# Fitting a nanobody to the acetyltransferase Pat

This site on Pat, an acetyltransferase from Roseovarius, poses a problem of mixed chemistry. Hydrophobic side chains on its helices and strands lie among arginines, while nearby loops carry aspartates. A binder has to cover the nonpolar surface without burying charges that have no partner.

The target sequence, possibly one domain of the protein: MRPDRSAIFGKNKTGPLPIAEKSARMRKQRQVDATSLMAFFSELSEQTLFSRFMIALPTVPPSIFERLCDVDGNRHVGIVALDSNGNLIAEARYIRDQDSETSAEFALSIAEGWRGIGLATSMMKEIETEAQKNGIETLWADVLAENASMLALARKLGYQISRNPHDPCCKLLRKRLSSVQEMKEAA

The starting nanobody: QVQLVESGGGLVQAGGSLRLSCAASGFTSRVWRMEWYRQAPGKEREGVASILRDGHGTRYADSVKGRFTISRDNAKNTVYLQMNSLKPEDTAVYYCNVELKLGIYVLGDYWGQGTQVTVSA

Co-folded model of the target and the binder:
């Protein structure tokens, strides 16, 4: 009797086993994640920070950090990913627009050593699910035109990509989400 | 230091037009929201028009819809208010307000010192 390959490695049903046992667990961000988020952002490269914040920053300012931690489960929802030691290695979030109850901006950061394993896709799908639950109909982002990895992710996830007519260095990503009621009817 | 330079105010007869400008400088963050407010003597300051950096989300006070148009030039960090079909009740000091943003986070806002618009009958 041959041992069950899936029981030994867990994820080989869809392809080769992952190289190295890099695994990440996702959960909703909590307000108490402040110290872990500070550590995560302190370890990001300047290029990653620039892509995330769209301006040259050596470190994340304290005032931004307070806003990062101000999650409420409705207007501001964060998803964090953790390695096996409990260190934060990725974050994704949305913040509901000030002028619209049905539109929200999203953002995503992944530590450089954790890219290329499908984590970005998984985190964004969770953000979209949370947004749908909270009545958001449109997710959007304003990204650097040179941010090829974010643009590729956006195409994979079905975002429309357009030139920002007021900011030529940037692309506008936009996706209309199905409502929870529409999702139930389609199932 | 953040600086807002407003211009384009003046005296005009009813039915005329003016174009206000407000140029913002002195910041390292992106200018996200640019707005025009006005305050007539003895009245509260009221919002007139608003525009976001990506050009969507323009909003107007009901009293100016169809007569005023807000626009912006992000390369110059300048917001404009084209005011047509002016009425005496449009007489006020017009203020520019700009809101700075870092990533998805709004940092705060800044006010200009105002420019007078006077519409004579």
């Amino acid at each position: 009797m041959r041992p069950d390959r899936s029981a030994i490695f867990g994820k080989n049903k869809t392809g080769p086993l992952p190289i190295a046992e890099k695994s990440a667990r996702m959960r909703k961000q909590r307000q108490v994640d402040a110290t872990s988020l500070m550590a995560f952002f302190s370890e990001l490269s300047e290029q990653t920070l620039f892509s995330r914040f769209m301006i040259a920053l050596p470190t994340v300012p304290p005032s931004i950090f307070e806003r990062l931690c101000d999650v409420d489960g409705n207007r501001h929802v964060g998803i964090v990913a953790l390695d096996s030691n409990g260190n934060l290695i990725a974050e994704a979030r949305y913040i509901r627009d000030q002028d619209s109850e049905t539109s929200a901006e999203f953002a995503l950061s992944i530590a450089e050593g954790w890219r290329g394993i499908g984590l970005a896709t998984s985190m964004m799908k969770e953000i979209e699910t949370e947004a749908q639950k909270n009545g958001i109909e449109t997710l959007w982002a304003d990204v650097l035109a040179e941010n090829a990895s974010m643009l590729a992710l956006a195409r994979k996830l079905g975002y429309q990509i357009s030139r920002n007519p007021h900011d030529p260095c940037c692309k506008l990503l936009r996706k209309r989400l199905s409502s929870v009621q529409e999702m139930k009817e389609a199932a | 230091q953040v600086q807002l330079v407003e211009s384009g105010g003046g005296l005009v007869q009813a039915g005329g037009s003016l174009r206000l400008s407000c140029a913002a400088s002195g910041f390292t963050s992106r200018v996200w929201r640019m707005e025009w407010y006005r305050q007539a003597p003895g009245k509260e300051r009221e919002g007139v028009a608003s525009i976001l950096r990506d050009g969507h989300g323009t909003r107007y006070a009901d009293s100016v819809k169809g007569r005023f148009t807000i626009s912006r030039d992000n390369a110059k960090n300048t917001v404009y208010l084209q005011m047509n079909s002016l009425k005496p009740e449009d007489t006020a000091v017009y203020y520019c307000n700009v809101e700075l943003k870092l990533g998805i986070y709004v940092l705060g806002d800044y006010w200009g010192q105002g420019t007078q618009v006077t519409v004579s009958a």

All structures and binding outcomes here are computed, not measured. Numbering runs sequentially along each chain, with no antibody scheme, and residues belong to the nanobody unless assigned to the target. Each mutant is built on and compared with the incumbent, the best design so far.

## 1. S29A

With S29A in CDR1, predicted binding is improved. Serine and alanine both merely graze target I55, so the local contacts do not explain the gain. Elsewhere, framework N74 picks up a hydrogen bond to target D167, which may contribute. This mutant becomes the incumbent.

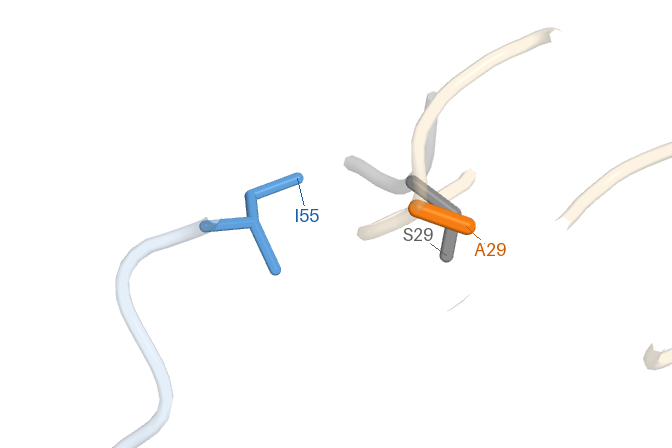
S29A beside target I55, with the old side chain gray, the new one orange and target residues blue. In every panel, a dashed line is a polar contact in that particular model; only those that persist from model to model count as bonds in the text.

## 2. D54I and I104F

Together, D54I in CDR2 and I104F in CDR3 are predicted to diminish binding. I54 extends its contacts from target L172 to W140 and D142, and F104 occupies much the same strand surface as isoleucine, adding target Y94. However, G103 loses its backbone hydrogen bond to target F53, and Y105 loses both its contact with that ring and its hydrogen bond to target R93. The bulkier F104 may disturb its neighbours, but the substitutions cannot be separated. Neither is kept.

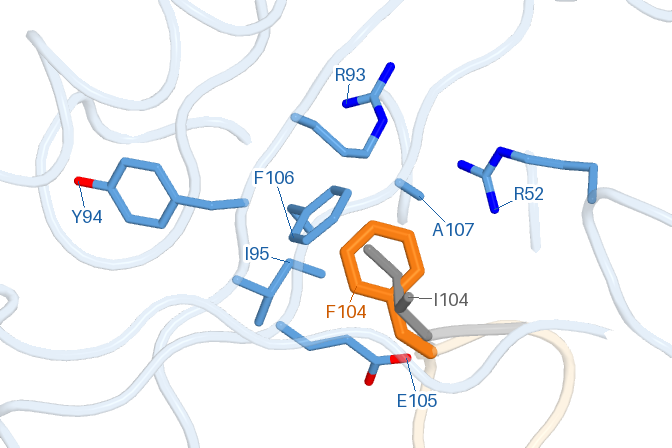
I104F among target R93, Y94, I95, E105, F106 and A107.

## 3. L52P and L107F

Computed binding goes down sharply with L52P in CDR2 and L107F in CDR3. In the incumbent, L52 only brushes target H166, while the backbone of L107 hydrogen-bonds to target R67. The mutant cannot be placed reliably on the target. Proline could distort CDR2, or phenylalanine could crowd the helix bearing target R67; both are discarded.

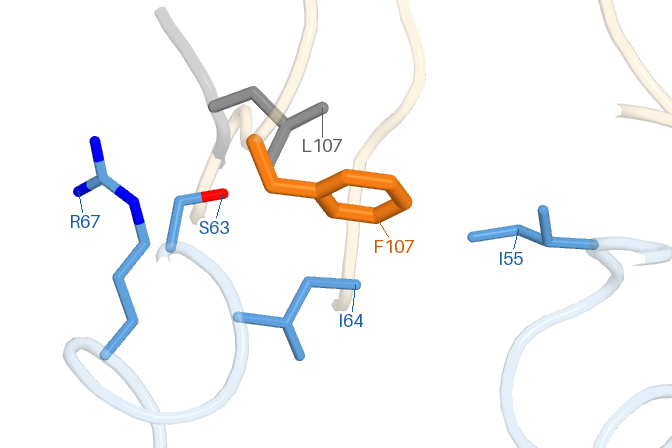
L107F with target I55, S63, I64 and R67.

## 4. R30P

R30P in CDR1 greatly reduces predicted binding. The arginine lies against target M54 and forms salt bridges with target D142 and D167, suiting both the nonpolar and acidic parts of this patch. Proline removes the charge and restricts the backbone, and no dependable complex emerges. R30 stays.

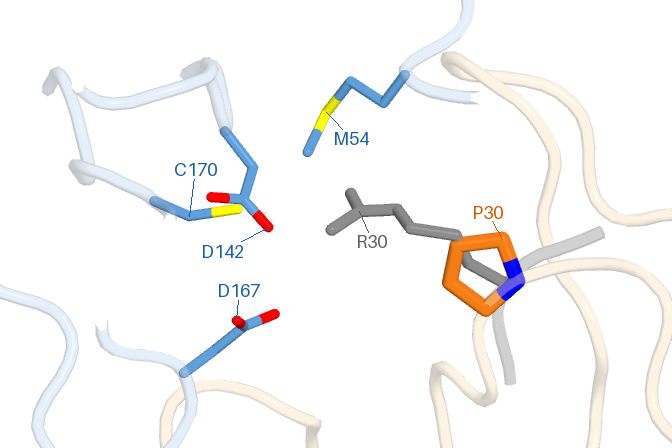
R30P near target M54, D142, D167 and C170.

## 5. R53S and G55A

The CDR2 pair R53S and G55A is predicted to diminish binding severely. R53 forms a salt bridge with target D167, whereas serine only skims target D142, N164 and H166. N74 also loses its hydrogen bond to target D167. Position 55 remains at the margin of target P165 and H166. The lost charge pair is the likelier cause, though alanine could also strain a turn that needs glycine. The incumbent stands.

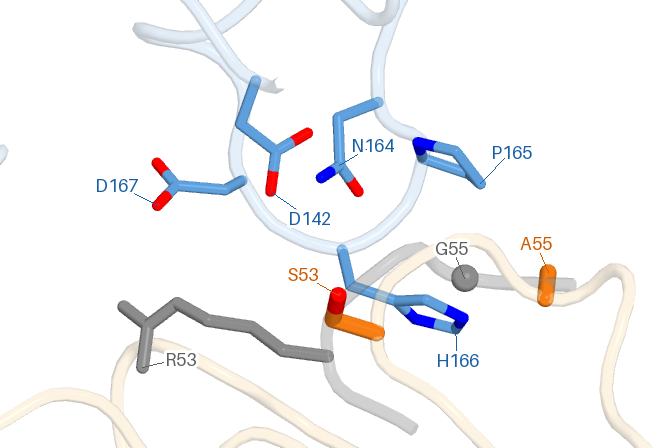
R53S and G55A near target D142, N164, P165, H166 and D167.

## 6. E99S and Y105V

Computed binding goes up with E99S and Y105V, both in CDR3. E99 hardly reaches target Q98, and serine makes no lasting contact. Y105 hydrogen-bonds to target R52 and R93 and nestles among target F53, I64, R67, L68, R93 and I95; valine retains only R67 and L68. I104 gains contact with target F106, while G103 loses its backbone bond to target F53.

A thinner set of contacts does not readily explain the gain. Valine may let the loop settle more comfortably, or removing glutamate may ease repulsion from target D99. Both substitutions are carried forward, with the credit unresolved.

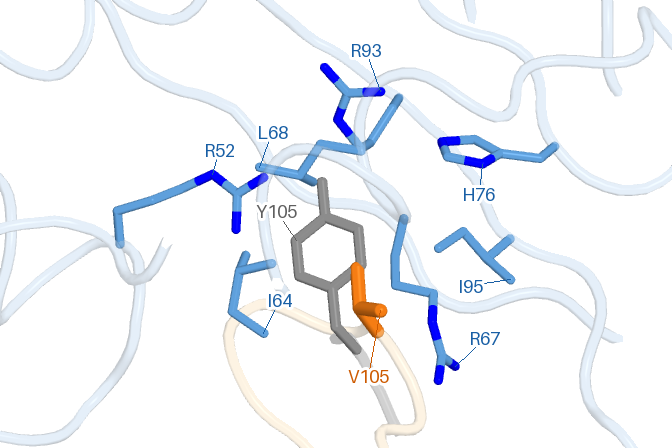
Y105V among target R52, I64, R67, L68, R93 and I95.

## 7. G55R and L107P

Combining G55R in CDR2 with L107P in CDR3 reduces predicted binding drastically and leaves the binding geometry uncertain. L107 normally touches target I64 and hydrogen-bonds through its backbone to target R67; proline could alter that backbone's shape. Arginine also brings considerable bulk where glycine sits beside target P165 and H166. Either could be responsible, and neither is retained.

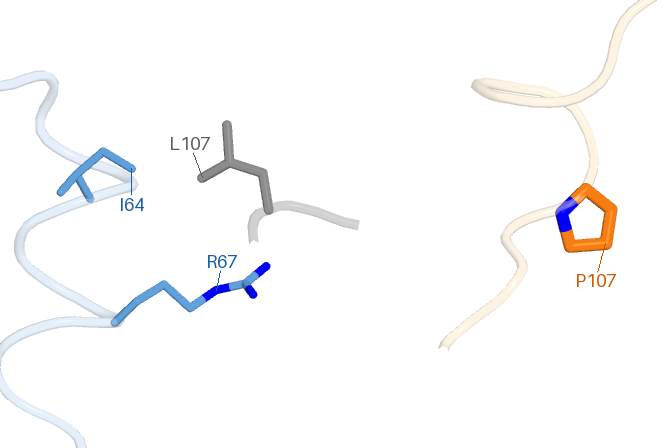
L107P near target I64 and R67, with the mutant laid onto the incumbent's pose.

## 8. I104M

I104M in CDR3 makes computed binding go down. Methionine meets the same target residues as isoleucine: R93, Y94, I95, E105, F106 and A107. N74 gains contact with target H166 and L102 with target I55, but the L107 backbone bond to target R67 disappears. The branched, less flexible isoleucine may hold the loop better against these strands, and it remains.

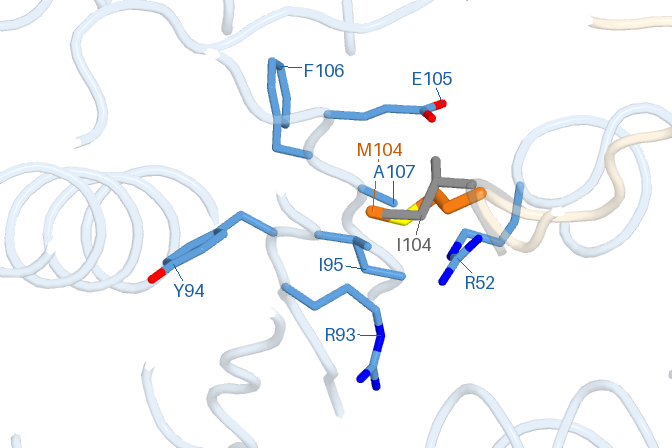
I104M against target R93, Y94, I95, E105, F106 and A107.

## 9. L102I and L107D

Predicted binding is reduced by L102I and L107D in CDR3. L102 spans target F53, L57, P61 and I64, while isoleucine reaches only F53 and I64. D107 still touches target I64 and trades the backbone bond to target R67 for a salt bridge.

Backbone hydrogen bonds appear from D54 to target H166 and from G103 to target F53, but framework R72 leaves target H166 and N74 loses its bond to target D167. The new polar contacts apparently fail to offset the losses, so both leucines stay.

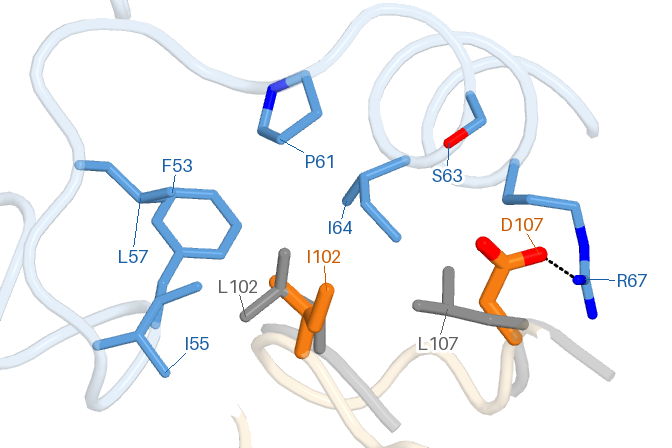
L102I and L107D with target F53, L57, P61, I64 and R67.

## 10. L52R

L52R in CDR2 is predicted to boost binding. Leucine lies at the fringe of target D99 and H166, whereas arginine forms a salt bridge with that aspartate. R53 adds a backbone hydrogen bond to target N164 and N74 settles against target D167, although L107 slips off target I64. Pairing with an exposed acid plausibly explains the gain, and this mutant is the new incumbent.

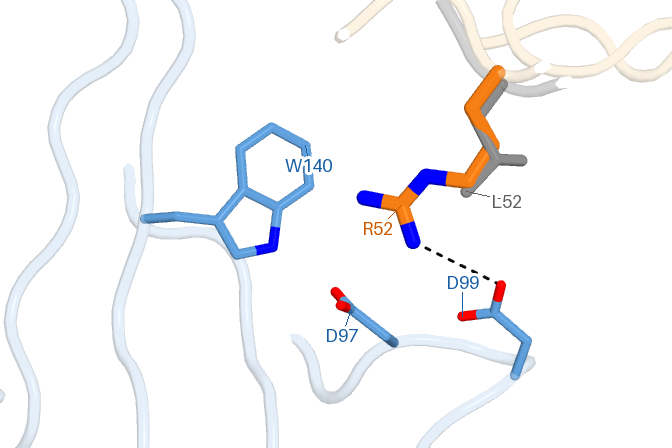
L52R near target D97, D99 and W140.

## 11. G103A

G103A in CDR3 brings a steep fall in computed binding. Glycine only brushes target R52 and F53, and alanine presses against F53. Meanwhile, I104 loses target Y94 and R53 loses its backbone bond to target N164. The methyl group may shift a closely fitted loop, or the backbone may need glycine's conformational freedom. G103 is retained.

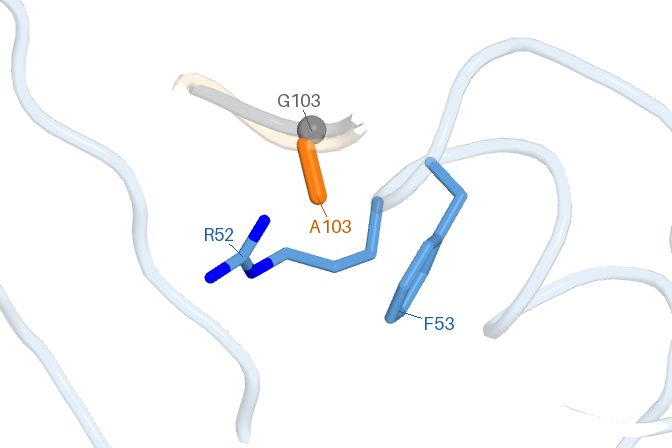
G103A beside target R52 and F53.

## 12. R30G

With R30G in CDR1, predicted binding is greatly reduced. The contact with target M54 and the salt bridges to target D142 and D167 vanish. R53 loses its bond to target N164 and N74 disengages from target D167, while L102 and L107 gain contacts with target I55 and I64, respectively. Since glycine and proline both fare so poorly, the arginine side chain itself probably matters. It stays.

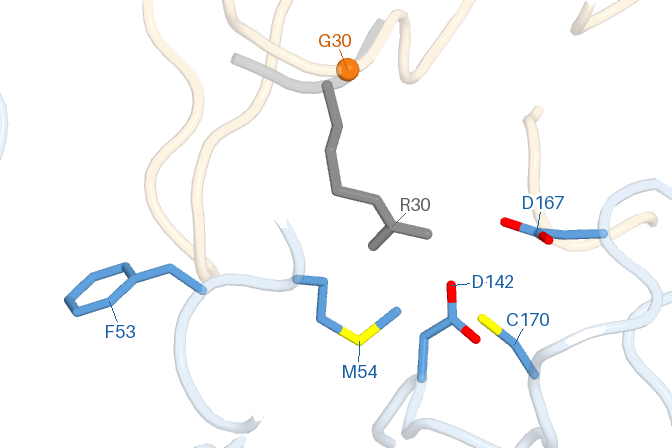
R30G near target M54, D142 and D167.

## 13. R52Q and L107M

Computed binding goes down with R52Q in CDR2 and L107M in CDR3. Glutamine replaces the salt bridge to target D99 with a neutral hydrogen bond. Methionine keeps the backbone bond to target R67 and reaches target I64, but R72 and N74 lose packing with target H166 and D167, respectively. The loss fits a preference for positive charge at 52, though methionine may share the blame. Neither is adopted.

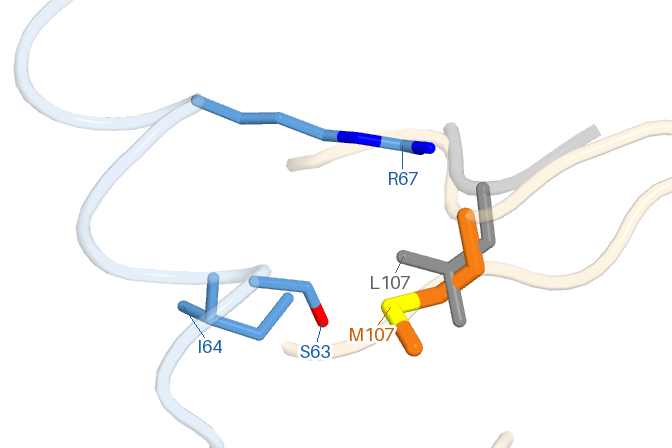
L107M near target S63, I64 and R67.

## 14. D54W

D54W in CDR2 is predicted to diminish binding. Aspartate rests against target L172, while tryptophan meets target N164 instead. L107 regains target I64, but R72 loses target H166 and N74 its hydrogen bond to target D167. The large ring may unsettle the framework's hold on this target loop, and D54 is kept.

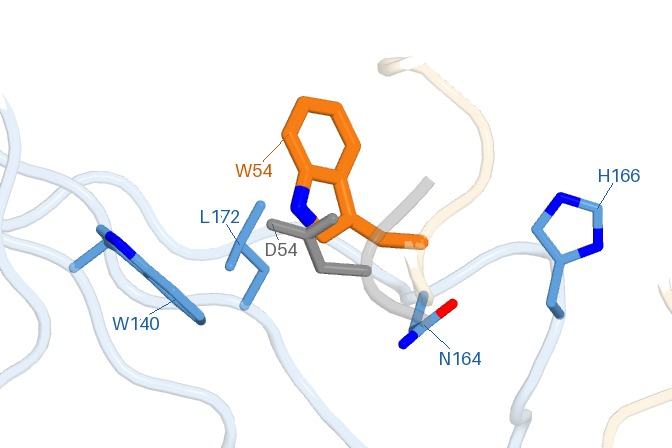
D54W among target W140, N164, H166 and L172.

## 15. R52L and L102I

R52L in CDR2 with L102I in CDR3 reduces predicted binding. Restoring L52 removes the salt bridge to target D99, and I102 again misses target L57 and P61. G103 recovers its backbone bond to target F53, but I104 loses target Y94 and L107 its bond to target R67. Undoing L52R could by itself explain the decline, so the cost of L102I remains uncertain. The incumbent holds.

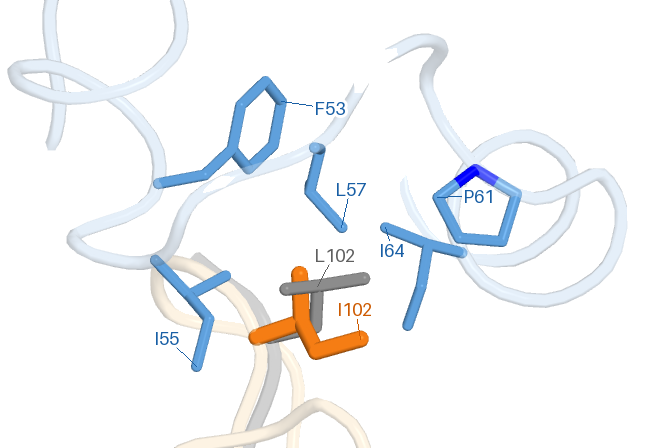
L102I among target F53, I55, L57, P61 and I64.

## The final design

The best design is mutant 10, carrying S29A, L52R, E99S and Y105V. Its predicted binding is greatly improved over the start, and its interface is modelled with confidence.

Its sequence: QVQLVESGGGLVQAGGSLRLSCAASGFTARVWRMEWYRQAPGKEREGVASIRRDGHGTRYADSVKGRFTISRDNAKNTVYLQMNSLKPEDTAVYYCNVSLKLGIVVLGDYWGQGTQVTVSA

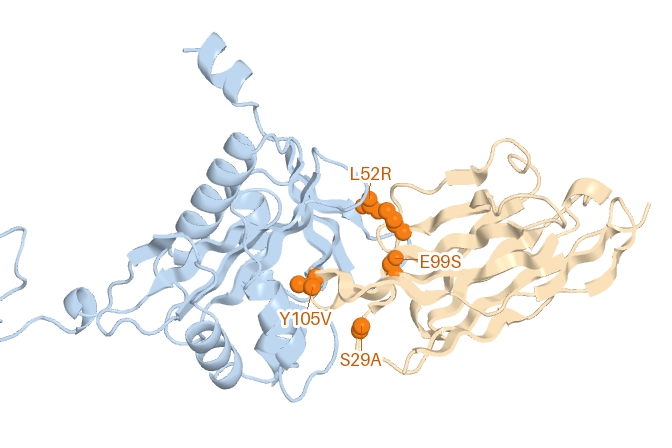
The final complex, with the target pale blue, the nanobody pale orange and side chains that differ from the start as orange spheres.

## What this target wants

The predictions favor positive charge facing the target's acids: R30 at target D142 and D167, R52 at target D99 and, less directly established, R53 at target D167. K101 with target E105 and W32 with target W140 are present in both the starting and final models but go untested. Framework R72 and N74 help hold target H166 and D167.

In CDR3, the predictions favor aliphatic side chains around a glycine at 103. L102 covers the hydrophobic patch at target F53, I104 lies across the strands, and V105 meets target R67 and L68, while the backbones of V106 and L107 bond to target R67. The support for L102, V105 and L107 comes only from paired substitutions.

The changes to avoid are removing those arginines, enlarging G103, and placing methionine at 104 or tryptophan at 54. Proline at 52 or 107 and side chains at 55 are also suspect, though never tested alone. Extra contacts are a poor guide here, since several mutants gain them while computed binding goes down.